User: My target is ferrous iron transport protein A from Eubacteriales: MNVKPIPLSQMPLGKPARVAALACSGAERKRLLDLGVVDGTEIHPLYTSPFGNPAAYLVRGAVIALRRDVSDNVLVTYL

My starting antibody Fv is: VH: EVQLVESGGGLVQPGGSLRLSCAASGFTLSSYFMHWVRQAPGKGLEWVAYIYPGAGLTDYADSVKGRFTISADTSKNTAYLQMNSLRAEDTAVYYCSREGKGGGYGVGIAYWGQGTLVTVSS VL: DIQMTQSPSSLSASVGDRVTITCRASQAIDNRLAWYQQKPGKAPKLLIYAASSLQSGVPSRFSGSGSGTDFTLTISSLQPEDFATYYCQSDYGNPTFGQGTKVEIK

Folding the sequences together gives this model.
């Protein structure tokens, strides 16, 4: 099956995803790696702030907030 | 302004090779999914391949897997499609295209080049 | 792979008509569906993404609906510039296009 990843920011809320790649760099990349957001990690979009940015994601049992400029560069596939 | 300009199409014999180029401007190539989509004369659209250069991700349609290679040179902001072992059924207009980004769920393939014609004929 | 089947293959219509084109996916694809318009000799133009979201610069007479497997593109009052071929496309995984629907003048 051909599976194309999508930006995490495009995942529907409540639909689980799996990280396929990180396309961000610098401090943002380091922060994501420190939080355990790596290839193969499950990540679940939960809810958005009132203005749609940032959004909350469940990762390894913790809720983290990611701004859209970060989540645009976390590539995921549907679980 | 986002622009995509394809080049490199032409007439080639079966079994031959051709390299298509897609020069991009108005955005940084490495940060987007880029696609090649082709259309045989009088026929519908067929997806060929994608690349996300910043993450080194590629994939291909089954019809071209093993014969075509998509690549990018981010220093030239240019994507390429290397087509080997060409067959008559590869005859088509080849479009370079870019997905949209941001703006919510599922932004589609928002930007398209003018297309370049590849004719594979003996 | 996801198969996209459009109906009808072609239709004839008059200016002012309401036109409906359908697209069926071989499996559920949520709202991961886009619609494109293509005129002869031109590249496709994105009309609708996410099943129902109107792309910037596209006239409001175009609308999309549906989710899961069944999707519809509607042109509420057909205009002369709307005679074209329309394609649906799934982006649930690797992109796949429907076979197209040609809208012709009656």
């Amino acid at each position: 099956m051909n599976v194309k990843p999508i930006p995490l920011s495009q995942m529907p809320l409540g639909k689980p995803a799996r990280v396929a790649a990180l396309a961000c760099s610098g401090a943002e990349r380091k922060r994501l790696l420190d939080l355990g957001v790596v290839d193969g990690t499950e990540i679940h979009p939960l809810y958005t702030s009132p203005f749609g940015n940032p959004a909350a994601y469940l990762v390894r049992g913790a809720v983290i907030a990611l701004r859209r400029d970060v989540s645009d560069n976390v590539l995921v596939t549907y679980l | 302004e986002v622009q995509l300009v394809e080049s490199g199409g032409g007439l080639v014999q079966p079994g031959g090779s051709l390299r298509l180029s897609c020069a991009a401007s108005g955005f940084t190539l490495s940060s987007y999914f880029m696609h090649w989509v082709r259309q045989a004369p009088g026929k519908g659209l067929e997806w060929v391949a994608y690349i996300y250069p910043g993450a080194g991700l590629t994939d291909y349609a089954d019809s071209v897997k093993g014969r075509f290679t998509i690549s990018a040179d981010t220093s030239k902001n240019t994507a390429y499609l290397q087509m080997n072992s060409l067959r008559a059924e590869d005859t088509a207009v080849y479009y370079c295209s870019r997905e949209g980004k941001g703006g919510g769920y599922g932004v589609g393939i928002a930007y398209w080049g003018q297309g370049t014609l590849v004719t594979v004929s003996s | 792979d996801i198969q996209m089947t459009q109906s009808p293959s072609s239709l004839s219509a008059s200016v002012g008509d309401r036109v409906t084109i359908t697209c069926r996916a071989s499996q559920a694809i949520d709202n991961r569906l886009a619609w494109y318009q293509q005129k002869p000799g031109k590249a496709p133009k994105l009309l609708i993404y996410a099943a129902s979201s109107l792309q910037s610069g596209v006239p409001s007479r175009f609308s999309g609906s549906g989710s899961g497997t069944d999707f519809t593109l509607t042109i509420s009052s057909l205009q002369p510039e709307d005679f074209a071929t329309y394609y649906c496309q799934s982006d649930y995984g690797n992109p796949t296009f429907g076979q197209g629907t040609k809208v012709e003048i009656k």

Where does it sit?

Expert: The site spans the target's N-terminal stretch around Lys4 and Pro5, extending to Pro12, Ala23, Asn73, Leu75 and Tyr78. Numbering is sequential along each chain. All structures and binding effects here are computed, not measured.

User: Consider isoleucine in place of heavy-chain Tyr50, with alanine in place of both heavy-chain Gly106 and light-chain Asp30. Does this raise, lower or preserve binding?

Expert: It lowers predicted binding sharply. Tyr50 rests against target Lys4, Asp30 forms a salt bridge with target Lys15, and Gly106 grazes target Gln10. Losing the lysine contacts may matter, but the variant cannot be placed reliably.

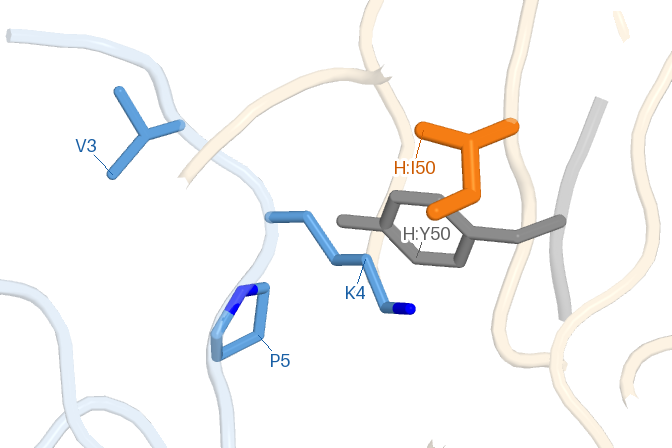
Isoleucine in place of heavy-chain Tyr50 near target Lys4, with the old side chain gray, the new orange and target residues blue. Dashes in these pictures mark polar contacts in a single prediction; the discussion ignores those that don't recur across predictions.

User: Is a variant with glutamine in place of heavy-chain Gly104 and leucine in place of light-chain Arg32 worth synthesizing for tighter binding?

Expert: No, it is predicted to bind worse. Arg32 lies against target Ile6 and Tyr78, while Gly104 skims target Gln10. Leucine may lack arginine's reach and polar tip, though no dependable pose shows this.

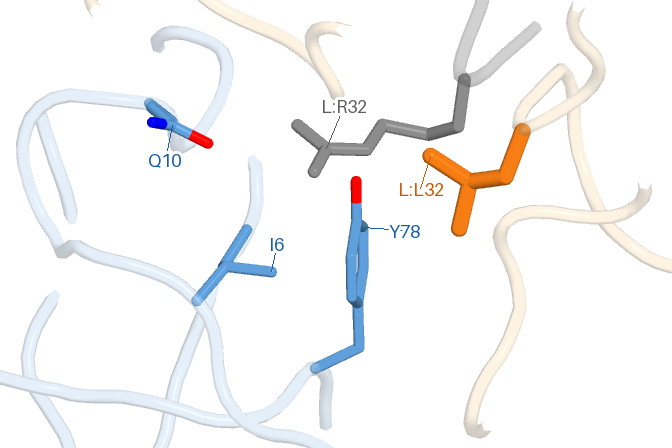
Leucine in place of light-chain Arg32, near target Ile6, Gln10 and Tyr78.

User: Should glutamate in place of heavy-chain Phe33 and asparagine in place of light-chain Gly93 keep, gain or lose binding?

Expert: Expect a large loss, with no clear pose. Phe33 covers target Lys4, Pro5 and Leu75, a largely nonpolar surface where burying a carboxylate is probably costly. Asparagine also adds bulk beside target Asn2, Val3 and Lys4.

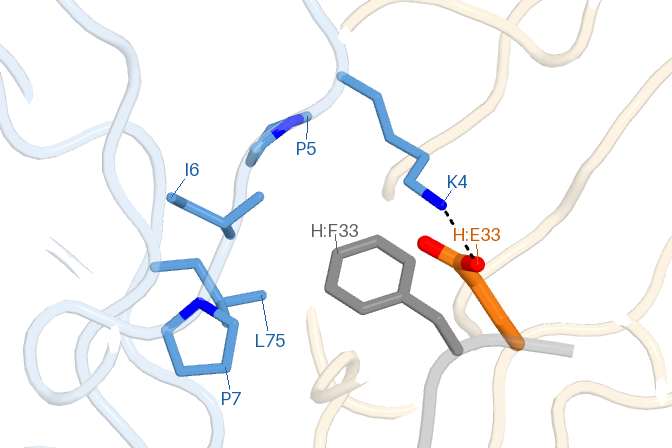
Glutamate in place of heavy-chain Phe33, near target Lys4, Pro5 and Leu75.

User: How is the favourability of binding affected by heavy-chain histidine in place of Glu99, leucine in place of Gly102 and alanine in place of Val107?

Expert: It is computed to drop steeply. Histidine cannot reproduce Glu99's salt bridge to target Lys4, alanine offers target Gln10 less surface than valine, and leucine may crowd target Arg68 and Asp72. With no reliable pose, these remain inferences.

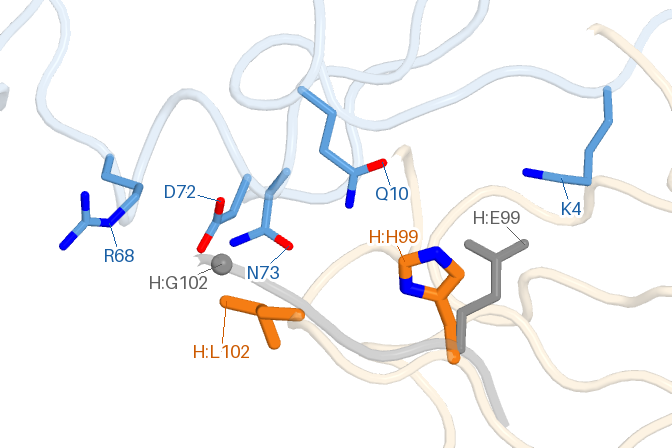
Heavy-chain leucine in place of Gly102 and histidine in place of Glu99, overlaid on the earlier pose near target Lys4, Arg68 and Asp72.

User: Would leucine in place of both heavy-chain Glu99 and Gly102, plus arginine in place of light-chain Gly93, hurt binding?

Expert: Yes, it is predicted to hurt badly, leaving the pose uncertain. Target Lys4 again loses its acidic partner, and arginine brings a positive charge nearby. Repulsion is plausible, as is crowding where the glycines were.

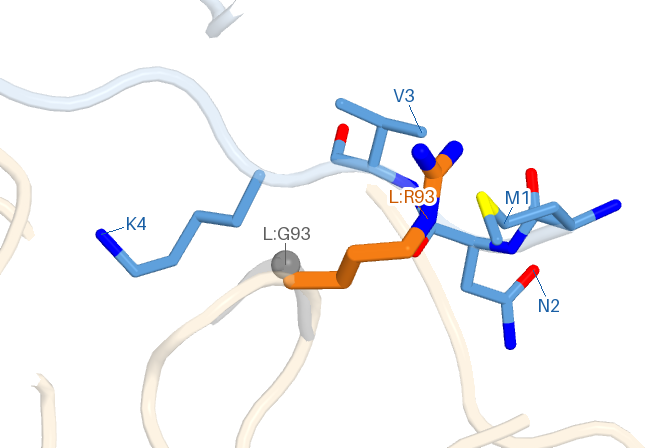
Arginine in place of light-chain Gly93, overlaid on the earlier pose near target Met1 through Lys4.

User: Tell me whether arginine in place of heavy-chain Tyr52 and serine in place of light-chain Gly93 affect binding.

Expert: They seem to: predicted binding improves, making this the best design so far, and both carry forward. Arginine keeps tyrosine's contact with target Leu75 and hydrogen bond to target Asn73, and its long, donor-rich side chain adds one to the backbone of target Asp72. Serine meets target Met1.

Heavy-chain Ala55 and Leu57 also gain packing across target Ala21, Ala23 and Leu75. Together these gains apparently outweigh losing light-chain Asp30's salt bridge and light-chain Arg32's contact with target Tyr78.

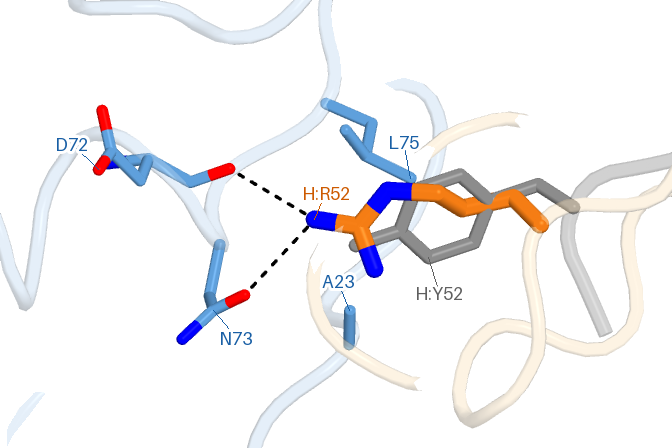
Arginine in place of heavy-chain Tyr52, near target Asp72, Asn73 and Leu75.

User: Consider valine in place of both heavy-chain Phe33 and light-chain Ser93. Does binding rise, fall or hold?

Expert: It is predicted to fall a long way, and no trustworthy pose emerges. Valine may be too short to cover target Lys4, Pro5 and Leu75 as phenylalanine does, or too branched for serine's spot beside target Met1.

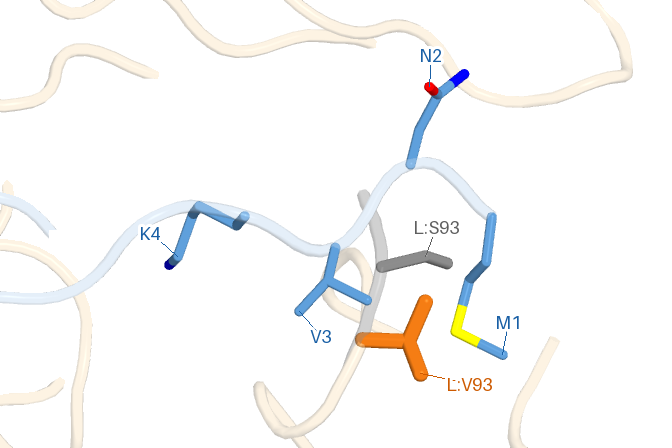
Valine in place of light-chain Ser93, near target Met1 through Lys4.

User: Is glutamate in place of heavy-chain Asp59, with tyrosine in place of light-chain Asp30, worth making?

Expert: Likely yes: predicted binding improves, and both substitutions join the best design so far. Asp59 has no stable contact, whereas glutamate, one carbon longer, hydrogen-bonds to target Asn2. Tyrosine lays a ring against target Tyr78, which Asp30 only brushes, and light-chain Tyr92 gains contact with target Val3. Either substitution could be responsible.

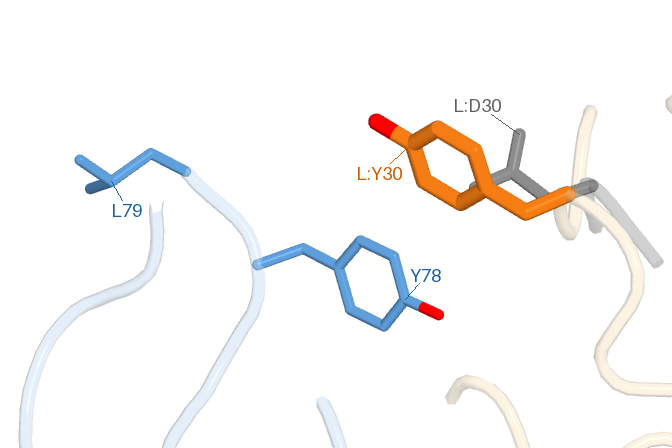
Tyrosine in place of light-chain Asp30, near target Tyr78 and Leu79.

User: Is phenylalanine in place of heavy-chain Tyr105, with proline in place of light-chain Arg32, expected to keep, gain or lose binding?

Expert: It is expected to lose binding. Phenylalanine retains target Pro12 and adds target Tyr78, which light-chain Asn31 also engages. However, Arg32 now hydrogen-bonds to the backbone of target Lys4, despite their like charges, and proline makes no lasting contact. That loss may outweigh the gains.

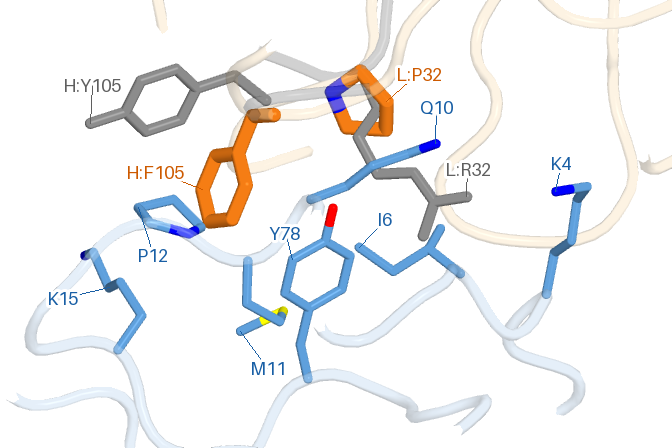
Phenylalanine in place of heavy-chain Tyr105 and proline in place of light-chain Arg32, near target Lys4, Pro12 and Tyr78.

User: How does binding respond to serine in place of heavy-chain Tyr105 and glycine in place of light-chain Ser93?

Expert: It is computed to stay about level, so neither is kept. Position 105 trades packing against target Pro12 for a backbone hydrogen bond with target Gln10. Glycine gives up Ser93's hold on target Met1 and Asn2. Compensation may come from heavy-chain Tyr50 and light-chain Asn94 hydrogen-bonding to target Asn2, and light-chain Asp91 pairing with target Lys4.

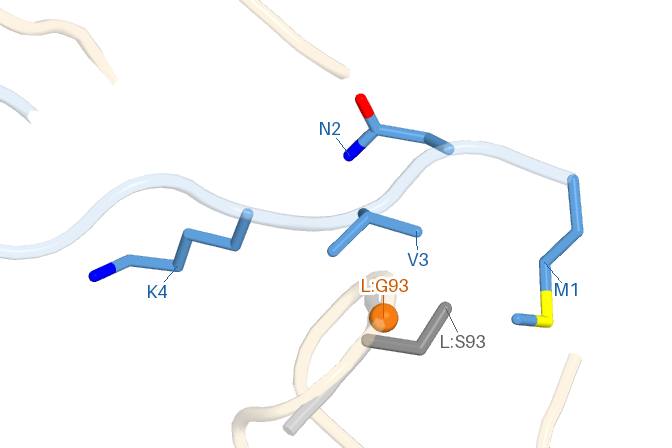
Glycine in place of light-chain Ser93, near target Met1 through Lys4.

User: Would heavy-chain glutamine in place of Tyr50 and methionine in place of Gly104 hurt how the binder sticks?

Expert: Yes, that is predicted to hurt. Glutamine hardly reaches target Lys4, where tyrosine supplies a broad ring. Methionine finds target Leu13, and heavy-chain Lys101 gains bonds to target Arg68 and Asp72, but these seemingly cannot repay the lost packing.

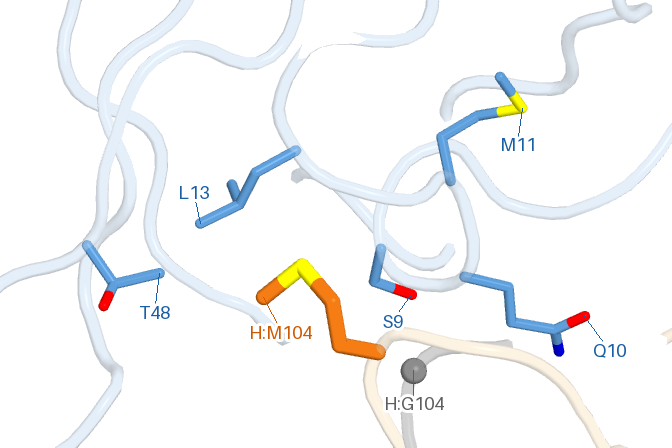
Methionine in place of heavy-chain Gly104, near target Gln10 and Leu13.

User: Tell me whether heavy-chain methionine in place of Phe33 and serine in place of Gly106 affect binding.

Expert: They seem to: modelled binding weakens. The binder adopts a different pose, with methionine grazing target Pro12 instead of covering target Lys4, Pro5 and Leu75. Serine loses glycine's faint contact with target Gln10. Phenylalanine may help set the orientation, though serine could also disturb its own loop.

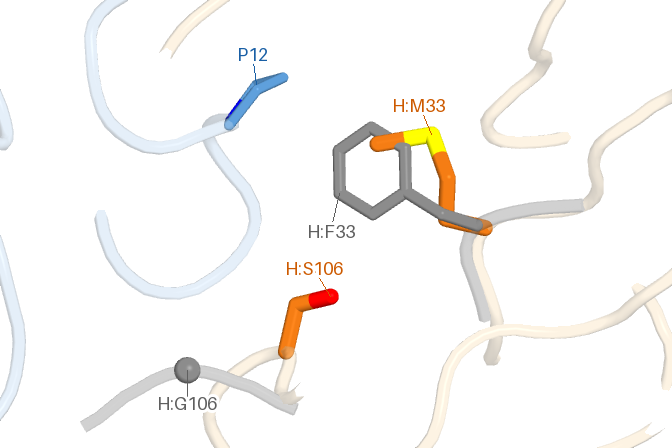
Heavy-chain methionine in place of Phe33 and serine in place of Gly106, with target Pro12 and the old binder overlaid on the new pose.

User: Consider heavy-chain alanine in place of Tyr105 and isoleucine in place of Val107. Is binding raised, lowered or preserved?

Expert: It is roughly preserved in the prediction, and neither carries forward. Alanine surrenders most of the contact with target Pro12, while the larger isoleucine keeps target Gln10 and adds target Pro7. The effects may cancel, or both may be small.

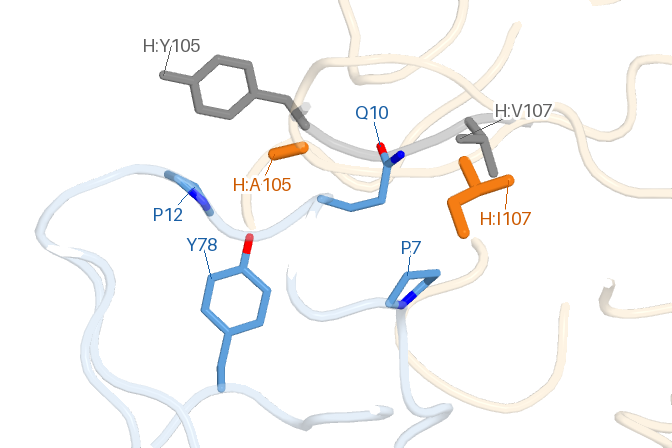
Heavy-chain alanine in place of Tyr105 and isoleucine in place of Val107, near target Pro7, Gln10 and Pro12.

User: Is arginine in place of heavy-chain Leu57, with phenylalanine in place of light-chain Tyr30, worth synthesizing?

Expert: No, it is predicted to bind far worse, without a settled pose. Leu57 sits against target Ala21, and Tyr30 against target Tyr78. Phenylalanine keeps the ring, so charge on leucine's nonpolar patch is the likelier cause, though unproven.

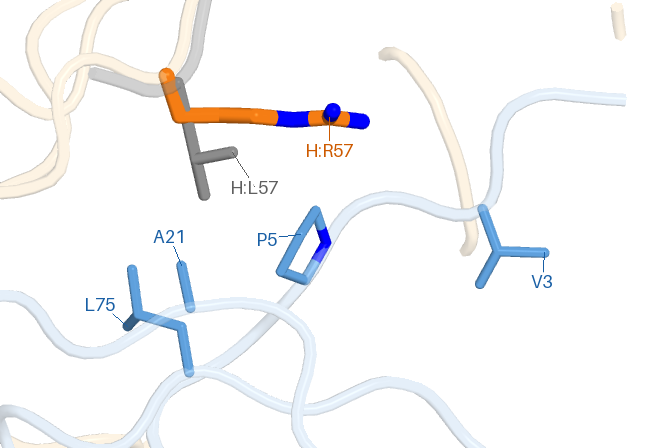
Arginine in place of heavy-chain Leu57, overlaid on the earlier pose near target Pro5, Ala21 and Leu75.

User: Should valine in place of heavy-chain Leu57 and lysine in place of light-chain Arg32 keep, gain or lose binding?

Expert: Expect a large loss. The shorter valine contacts target Pro5 instead of target Ala21. Lysine lies against target Tyr78 without arginine's hydrogen bond to the backbone of target Lys4, and light-chain Ile2 loses target Met1. Preserving hydrophobicity and charge appears insufficient when the shapes change.

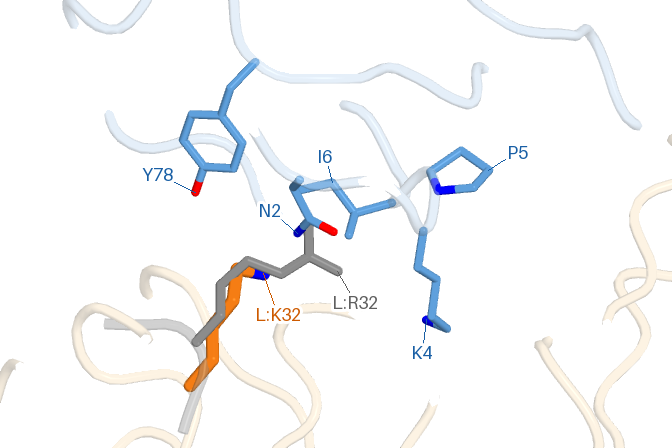
Lysine in place of light-chain Arg32, near target Lys4 and Tyr78.

User: How is binding affected by tryptophan in place of heavy-chain Phe33 and isoleucine in place of light-chain Arg32?

Expert: It is computed to become much less favourable. Tryptophan may be too big for phenylalanine's seat on target Lys4, Pro5 and Leu75, and isoleucine's side chain cannot donate arginine's hydrogen bond. The pose is too uncertain to check either idea.

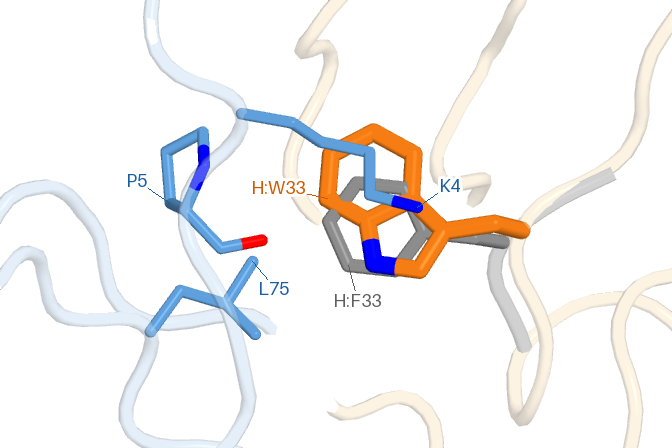
Tryptophan in place of heavy-chain Phe33, near target Lys4, Pro5 and Leu75.

User: Would aspartate in place of heavy-chain Glu59, with light-chain serine in place of Asp91 and glycine in place of Ser93, hurt?

Expert: Yes, predicted binding weakens. Positions 59 and 93 both lose hydrogen bonds to target Asn2, and position 91 loses its slight contact with target Lys4. Light-chain Arg32 and Tyr92 also release that lysine's backbone, suggesting a looser grip along the target's N-terminus.

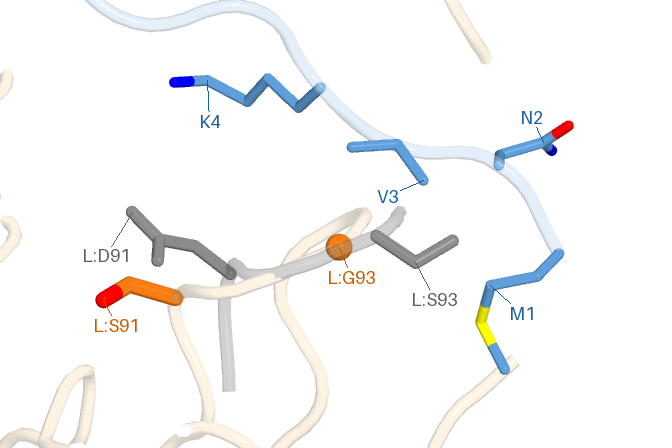
Light-chain glycine in place of Ser93 and serine in place of Asp91, near target Met1 through Lys4.

User: Tell me whether heavy-chain lysine in place of Thr58 and proline in place of Gly104, plus serine in place of light-chain Asp91, affect binding.

Expert: They seem to: predicted binding improves, and all three enter the best design so far. Proline nestles against target Pro12, which glycine only skims, and may stiffen the loop. Position 58 still lacks a stable contact and position 91 still just brushes target Lys4, so the contacts reveal no role for either, though proline cannot take sole credit.

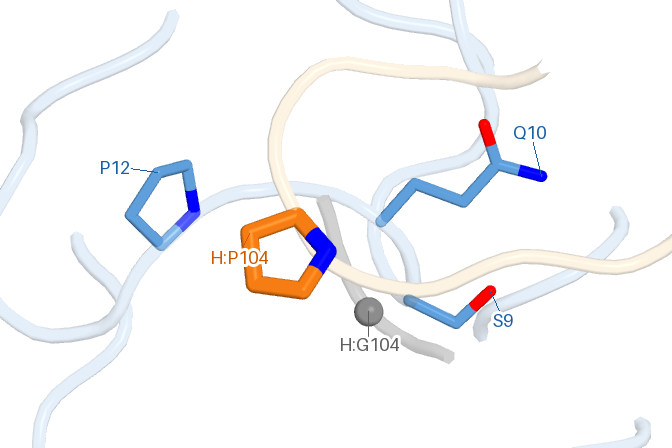
Proline in place of heavy-chain Gly104, near target Ser9, Gln10 and Pro12.

User: Which design is best overall?

Expert: That one, predicted to bind far better than the start, with moderate confidence in its interface. It carries heavy-chain Arg52, Lys58, Glu59 and Pro104, and light-chain Tyr30, Ser91 and Ser93: VH: EVQLVESGGGLVQPGGSLRLSCAASGFTLSSYFMHWVRQAPGKGLEWVAYIRPGAGLKEYADSVKGRFTISADTSKNTAYLQMNSLRAEDTAVYYCSREGKGGPYGVGIAYWGQGTLVTVSS VL: DIQMTQSPSSLSASVGDRVTITCRASQAIYNRLAWYQQKPGKAPKLLIYAASSLQSGVPSRFSGSGSGTDFTLTISSLQPEDFATYYCQSSYSNPTFGQGTKVEIK

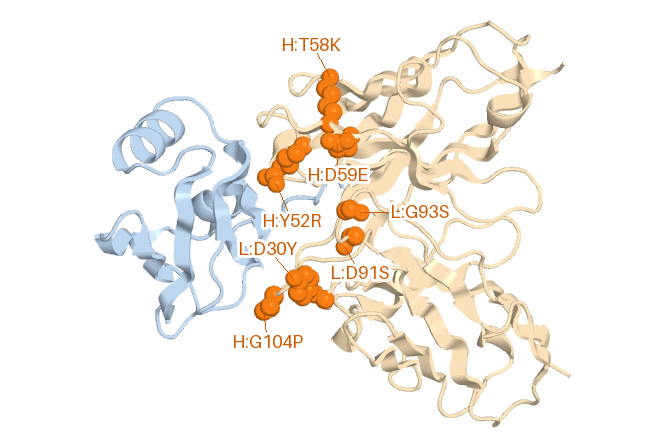
The whole final complex, target pale blue and binder pale orange, with side chains that differ from the start as orange spheres.

User: What does this target want from a binder?

Expert: The predictions favour surrounding target Lys4 with an acid at heavy-chain 99, the rings of heavy-chain Phe33 and Tyr50, and hydrogen bonds to its backbone from light-chain Arg32 and Tyr92. Target Met1 and Asn2 suit small light-chain Ser93, the backbone of light-chain Asn94 and the reach of heavy-chain Glu59.

They also favour nonpolar heavy-chain Phe33, Ala55 and Leu57 across target Pro5, Ala21, Ala23 and Leu75, with heavy-chain Arg52 donating hydrogen bonds to target Asp72 and Asn73. Heavy-chain Pro104 fits against target Pro12, while heavy-chain 105 appears tolerant of smaller residues.

Since substitutions come in groups, individual preferences are inferred. Still, the predictions argue against removing the acid or rings around target Lys4, resizing heavy-chain Phe33, putting charge at heavy-chain 33 or 57, replacing light-chain Arg32, or going larger than serine at light-chain 93.